# Substitutions in a minibinder against a DUF3016 protein

The target is a DUF3016 domain-containing protein from Colwelliaceae.

Target sequence: MMKKFIGCLLGFAALMTQVSALQAAEVEVKWTNPDKYTDIDAGEEHRKHFKARVFKSFEEHFVKMAALLPAQHKLVLDITDVDLAGDVNFGGTRRIRIVKELFFPRLEFNYQLLNADNSVVKSAEVALKDMSFLMHSGLKYRSKSFGYEKEMFDKWFYNTFANELVK

Starting binder sequence: QSERDRLRARLRRLIAKRERAREEGDEEGAEEVREELKKAILEAVMELADSDENIALLQRARAAL

Computed backbone of the complex, before any changes:
Amino acid sequence: MMKKFIGCLLGFAALMTQVSALQAAEVEVKWTNPDKYTDIDAGEEHRKHFKARVFKSFEEHFVKMAALLPAQHKLVLDITDVDLAGDVNFGGTRRIRIVKELFFPRLEFNYQLLNADNSVVKSAEVALKDMSFLMHSGLKYRSKSFGYEKEMFDKWFYNTFANELVK
Amino acid sequence: QSERDRLRARLRRLIAKRERAREEGDEEGAEEVREELKKAILEAVMELADSDENIALLQRARAAL
Repeated sequence: MMKKFIGCLLGFAALMTQVSALQAAEVEVKWTNPDKYTDIDAGEEHRKHFKARVFKSFEEHFVKMAALLPAQHKLVLDITDVDLAGDVNFGGTRRIRIVKELFFPRLEFNYQLLNADNSVVKSAEVALKDMSFLMHSGLKYRSKSFGYEKEMFDKWFYNTFANELVK
Repeated sequence: QSERDRLRARLRRLIAKRERAREEGDEEGAEEVREELKKAILEAVMELADSDENIALLQRARAAL
């Protein structure tokens, strides 16, 4: 009786292990000179804690996006400017981030997509902006922290790596 | 929501069809399904890459190519 139960548990564990063996492309993120970014203003939140929260949120998102690429690839991102949607100084005496069409998001970065042998598949200097971000926000981004910026990045990502997404 | 369900169903159907064609040694059929699966992946990423479960499905679809 005990041997049958042990064999069943090992069988289920083996199946779960096989499913979890799927691998994702690695991502590496560098934040260059973040004190000079155009707009990563905390508003009323403590500046250091806000900046850490922004970087963590974007890094987690980049990890998810890289998971869509073949596992032999490595995506290297060097973020050189962040301009969050909205503006903190708009709207009077309170430091509240106000989101209006004029305050569209921007993101500037260098990237490299590497093969397993570290050869470069693609690389470029990229400057993103979404001047119509309020007109077409997708439902899946509305509930996300920094959804406007993530949506802008993702549109670039899908267009840039279409061939790799199906390789 | 119904669009997302349609996309997931199409991916699952094409993965199974691709795997069957390969197991049966139908190289021409497998190649036709492979091309259809590529198109399904590209259509789906914009709508589905939002949760671990949907990302896992997309990863399985690419692995089946």

All structures and binding effects described here are computed predictions, not measurements.

## V45R and R62L

Together, V45R and R62L are expected to hurt badly, and the variant has no reliable modelled pose. In the parent sequence, Val45 on helix 2 rests against target Tyr158, while Arg62 on helix 3 hydrogen-bonds to the backbone of target Leu68 and Leu69. Leucine's side chain cannot make such bonds, though either substitution could be responsible.

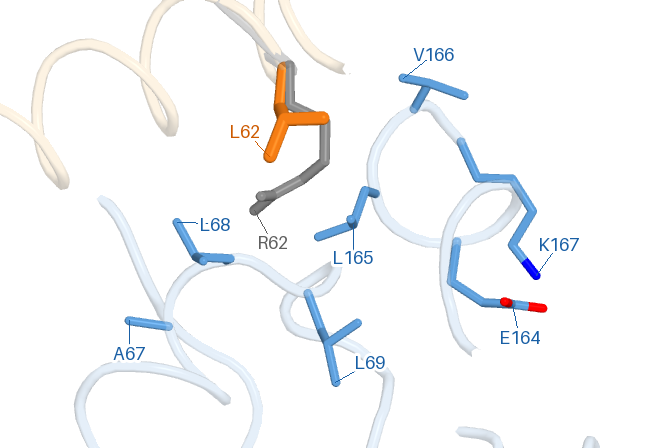
R62L laid onto the parent's pose near target Leu68, Leu69 and Leu165, with the old side chain gray, the new one orange and target residues blue. Each close-up shows one of several predicted models, with close polar atoms joined by dashes; only those that persist from model to model count as bonds in the text.

## L48R and I55Y

L48R with I55Y gives a much poorer predicted binder. In the binder's loop, Arg48 gains a salt bridge to target Glu151, and on helix 3, Tyr55 keeps isoleucine's packing while hydrogen-bonding to target Lys64's backbone. However, the pose shifts and helix 2 loses contacts with target Tyr158 and Leu165, which may outweigh the new bonds.

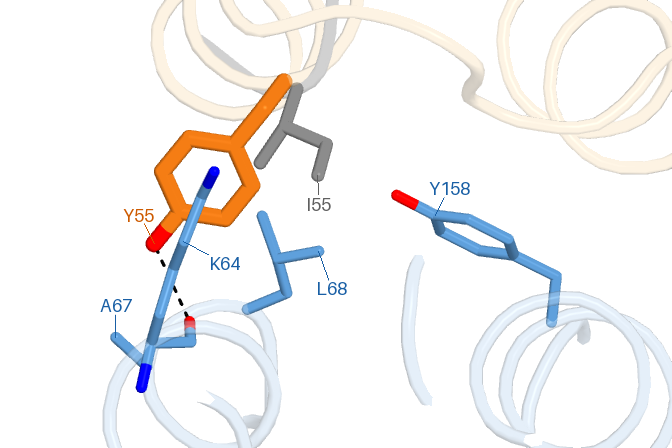
I55Y near target Lys64 and Leu68, with the old binder laid onto the new pose.

## E47M and R62N

The modelled interaction gets far weaker with E47M and R62N, leaving no dependable pose. Binder Glu47 only grazes target Lys140, so Arg62 is the likelier cause: asparagine is probably too short to reach the same target backbone.

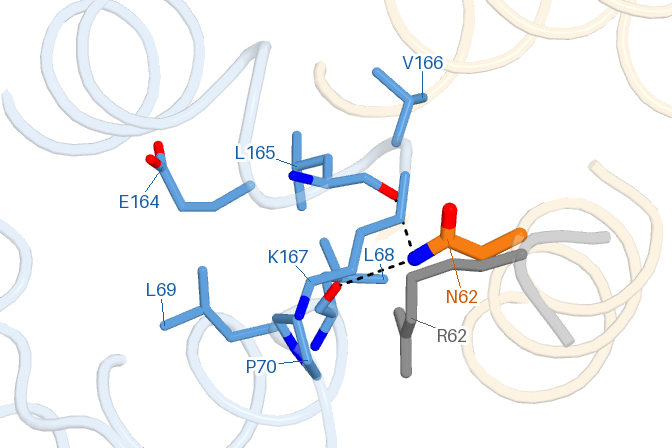
R62N near target Leu68, Leu69 and Pro70.

## A49G

A49G is a predicted gain and becomes the parent sequence. This loop position gives up alanine's contact with target Leu68, but binder Val45 and Leu48 gain backbone hydrogen bonds to target Lys140, and binder Asp50 settles against target Lys64. Glycine tolerates backbone angles that alanine disfavors, so it may let its neighbors fit better.

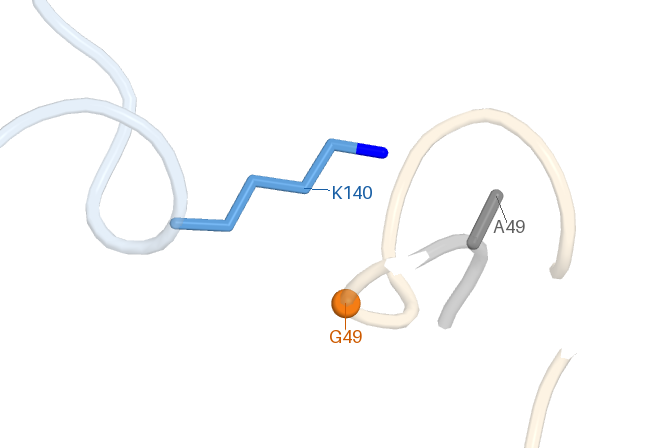
A49G near target Lys140, with the old binder laid onto the new pose.

## I41H and L42I

With I41H and L42I, the design is far less likely to bind, by the model, and its placement is uncertain. Both original helix 2 residues touch target Val166, and Leu42 also covers target Ala162 and Leu165. Polar histidine or isoleucine's earlier branch point may fit this nonpolar patch poorly.

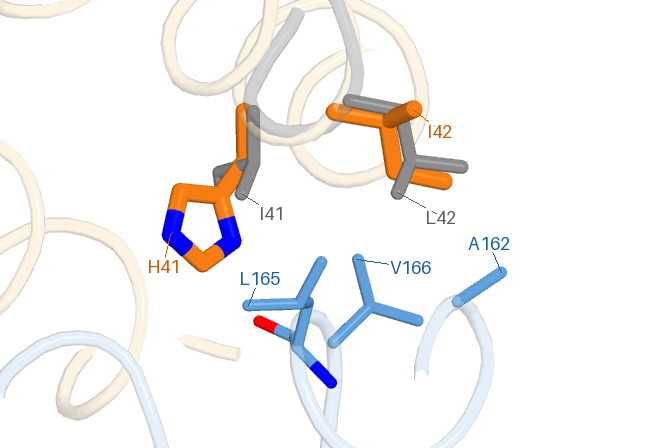
I41H and L42I laid onto the parent's pose near target Ala162, Leu165 and Val166.

## L42F and V45A

Pairing L42F with V45A brings a large predicted loss. Binder Phe42 reaches target Tyr158 but leaves Val166, while Ala45 only brushes target Leu68 and Tyr158, where valine sits snugly. The binder's loop also loses bonds to target Lys140 and Lys144. Enlarging one side chain apparently does not compensate for shrinking the other.

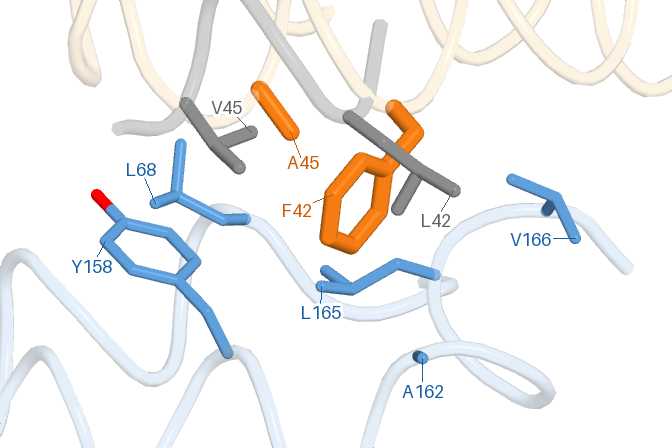
L42F and V45A near target Leu68, Tyr158 and Leu165.

## D50N and I55V

D50N and I55V are expected to hurt greatly, and no convincing pose emerges. In the parent sequence, Asp50 forms salt bridges with target Lys64 and Lys144, and Ile55 leans on that same Lys64. Asparagine removes the charge and valine shortens the side chain, but their effects cannot be separated here.

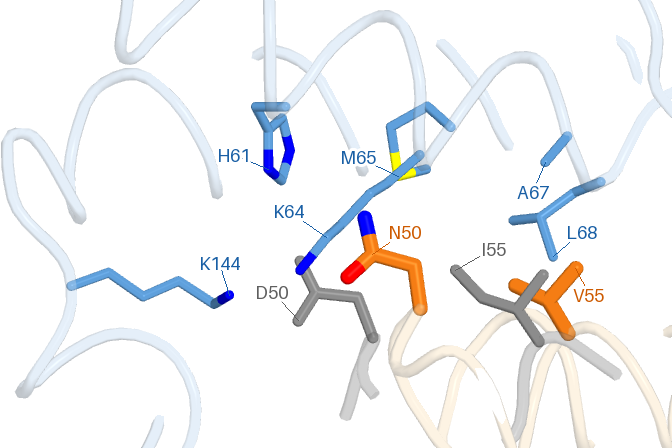
D50N and I55V near target Lys64, Leu68 and Lys144.

## M46E

M46E alone makes a far poorer predicted binder, without a trustworthy pose. Met46 on helix 2 lies against target Tyr158 and makes a backbone hydrogen bond with target Lys140. Glutamate's shorter, negatively charged side chain is probably a poor partner for the aromatic ring.

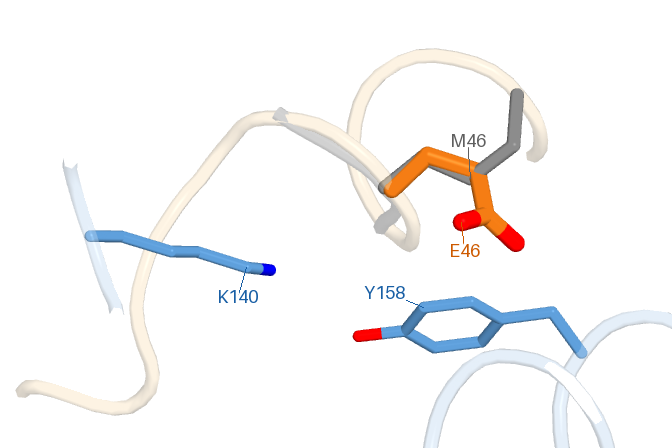
M46E laid onto the parent's pose near target Lys140 and Tyr158.

## D50M

D50M leaves the modelled interaction about the same and is not carried forward. Binder Met50 trades aspartate's salt bridges for packing against target Met65 and a backbone hydrogen bond to target Tyr141, while other contacts rearrange. Negative charge here therefore seems dispensable when other interactions replace it.

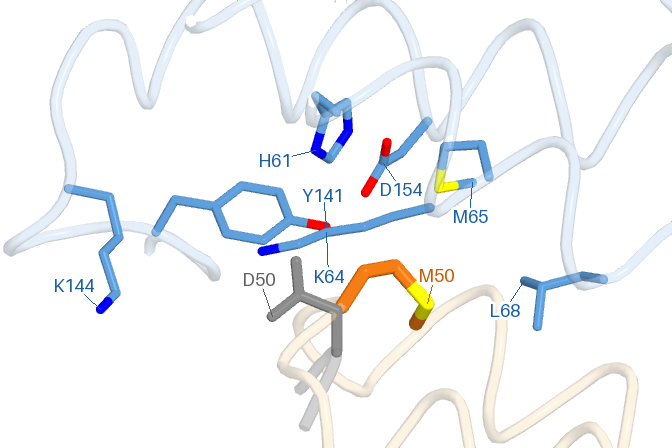
D50M near target Lys64, Met65, Tyr141 and Lys144.

## K38G

A large predicted loss follows from K38G. Lys38 on helix 2 touches target Val166, presumably through its hydrocarbon stem, and glycine all but loses that contact. Glycine also tends to destabilize helices, which may add to the cost.

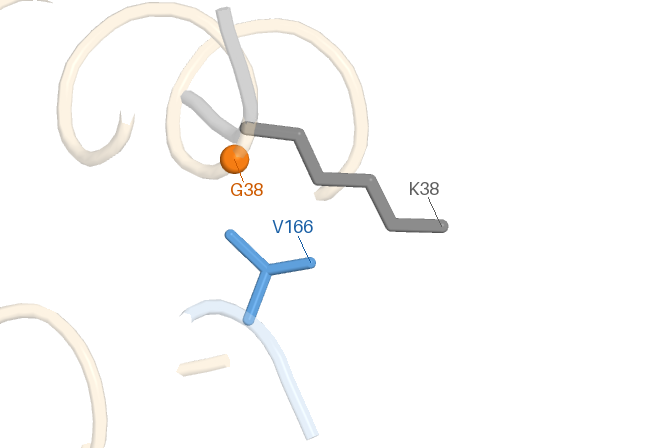
K38G near target Val166.

## Q59M

Q59M is expected to hurt. Gln59 on helix 3 hydrogen-bonds to the backbone of target Ala67, whereas methionine merely rests against that residue. Binder Asp50 gains contacts with target His61, but binder Val45 and Leu48 lose backbone hydrogen bonds. The glutamine may help hold the whole binder in register.

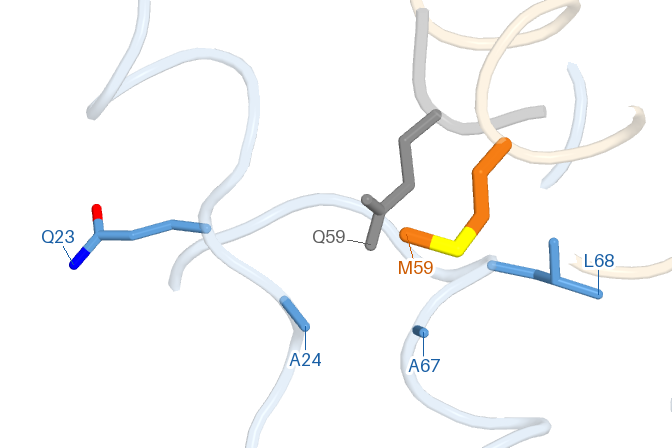
Q59M near target Gln23, Ala67 and Leu68.

## I41V

The modelled interaction becomes much weaker with I41V. Binder Val41 still touches target Val166, but neighboring Leu42 loses target Ala162 and Leu165. Isoleucine's one extra carbon may be what seats helix 2 against this patch.

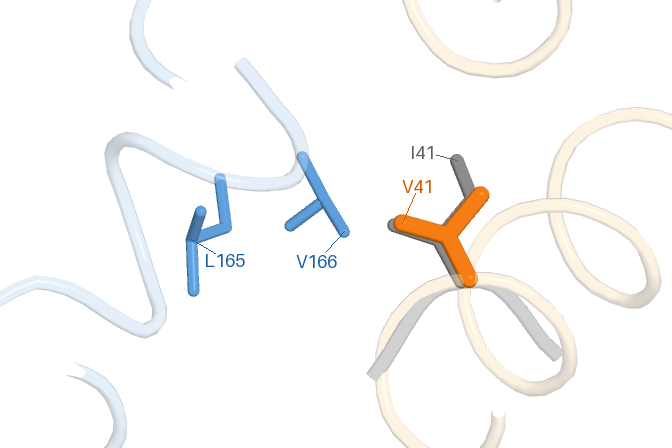
I41V near target Leu165 and Val166.

## R62N and L65A

R62N combined with L65A is much less likely to bind, by the model, and yields no reliable pose. Asparagine again replaces the arginine that reaches the target backbone, while alanine trims the binder's final leucine, which touches target Val166. Either loss could matter.

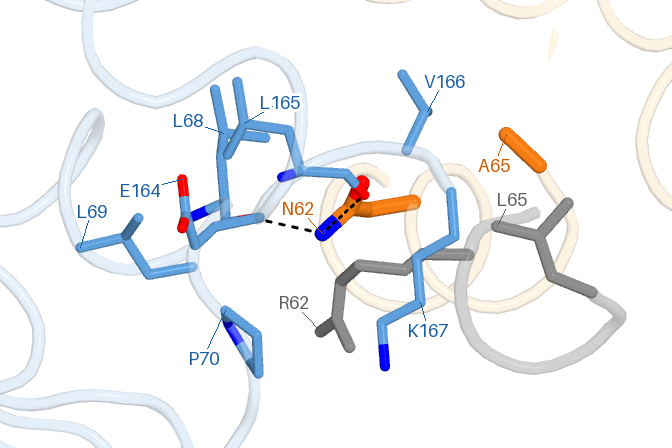
R62N and L65A near target Leu68, Leu69 and Val166.

## R4E and M46R

R4E with M46R gives a better predicted binder, and both enter the parent sequence. Binder Arg46 keeps methionine's contacts with target Lys140 and Tyr158 and adds a hydrogen bond to target Asn159. On helix 1, Arg4 only grazes target Lys140, and Glu4 makes no lasting contact. The new bond is a plausible explanation, but removing positive charge near the lysine could also contribute.

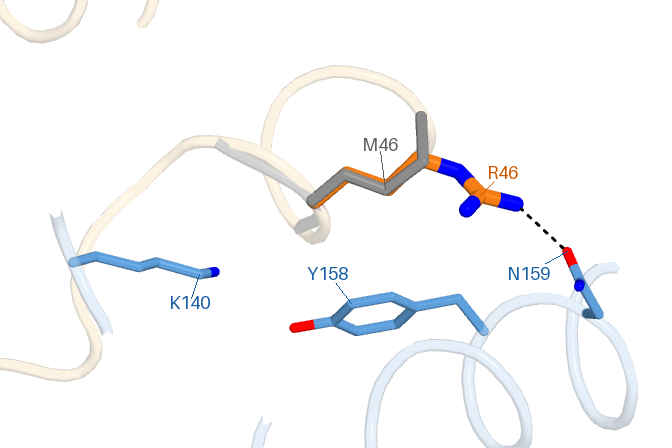
M46R near target Lys140, Tyr158 and Asn159.

## L48E

L48E produces a steep predicted loss. Binder Leu48 makes a backbone hydrogen bond with target Lys140, whereas Glu48 hardly reaches it, despite their opposite charges. Binder Val45 also loses its bond to that lysine, and Asp50 its salt bridge to target Lys64, suggesting that the loop sits differently.

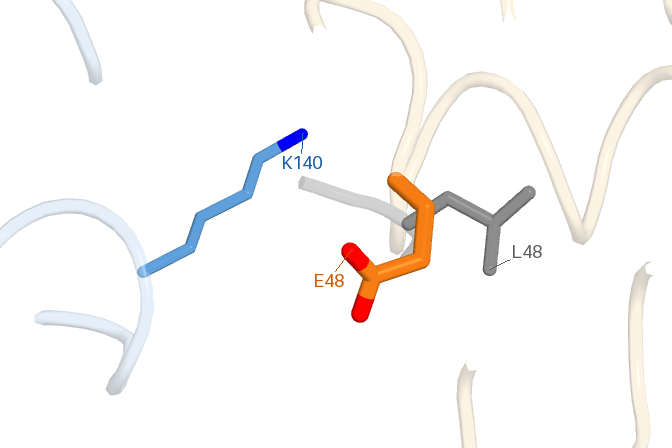
L48E near target Lys140.

## R46E and L65N

R46E and L65N are expected to hurt severely, with no credible pose. Glutamate replaces the binder arginine that contacts target Tyr158 and Asn159, and polar asparagine replaces the leucine against target Val166. The earlier M46E result suggests that glutamate alone could account for this.

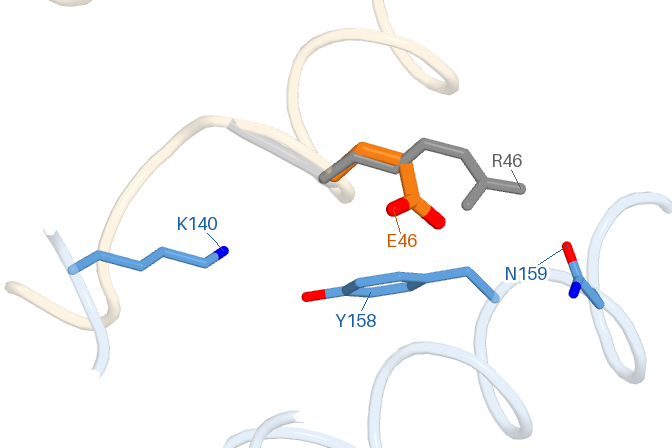
R46E laid onto the parent's pose near target Lys140, Tyr158 and Asn159.

## What the target wants from a binder

The best predicted design carries R4E, M46R and A49G, and its interface is modelled with confidence.

Final binder sequence: QSEEDRLRARLRRLIAKRERAREEGDEEGAEEVREELKKAILEAVRELGDSDENIALLQRARAAL

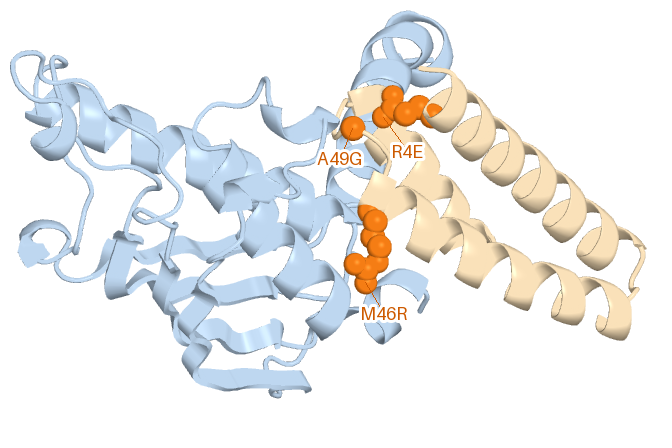
The whole final complex, with the target pale blue, the binder pale orange and side chains that differ from the start as orange spheres.

The predictions favor close nonpolar packing on target Ala162, Leu165 and Val166, supplied by binder Ile41, Leu42, Leu65 and probably the stem of Lys38. Against target Tyr158, they favor valine at binder position 45 and a long side chain at 46, with arginine also reaching target Asn159.

In the binder's loop, they favor Leu48 and flexible Gly49, while position 50 accepts aspartate or methionine. On helix 3, Ile55 and Leu58 rest on target Lys64 and Leu68 respectively, and Gln59 and Arg62 provide long hydrogen-bond donors for the target backbone from Ala67 to Leu69.

The model argues against glycine at binder position 38, valine at 41, glutamate at 46 or 48, and methionine at 59. Replacing binder Leu42, Val45, Ile55, Arg62 or Leu65 also looks risky, although each is changed only alongside another substitution.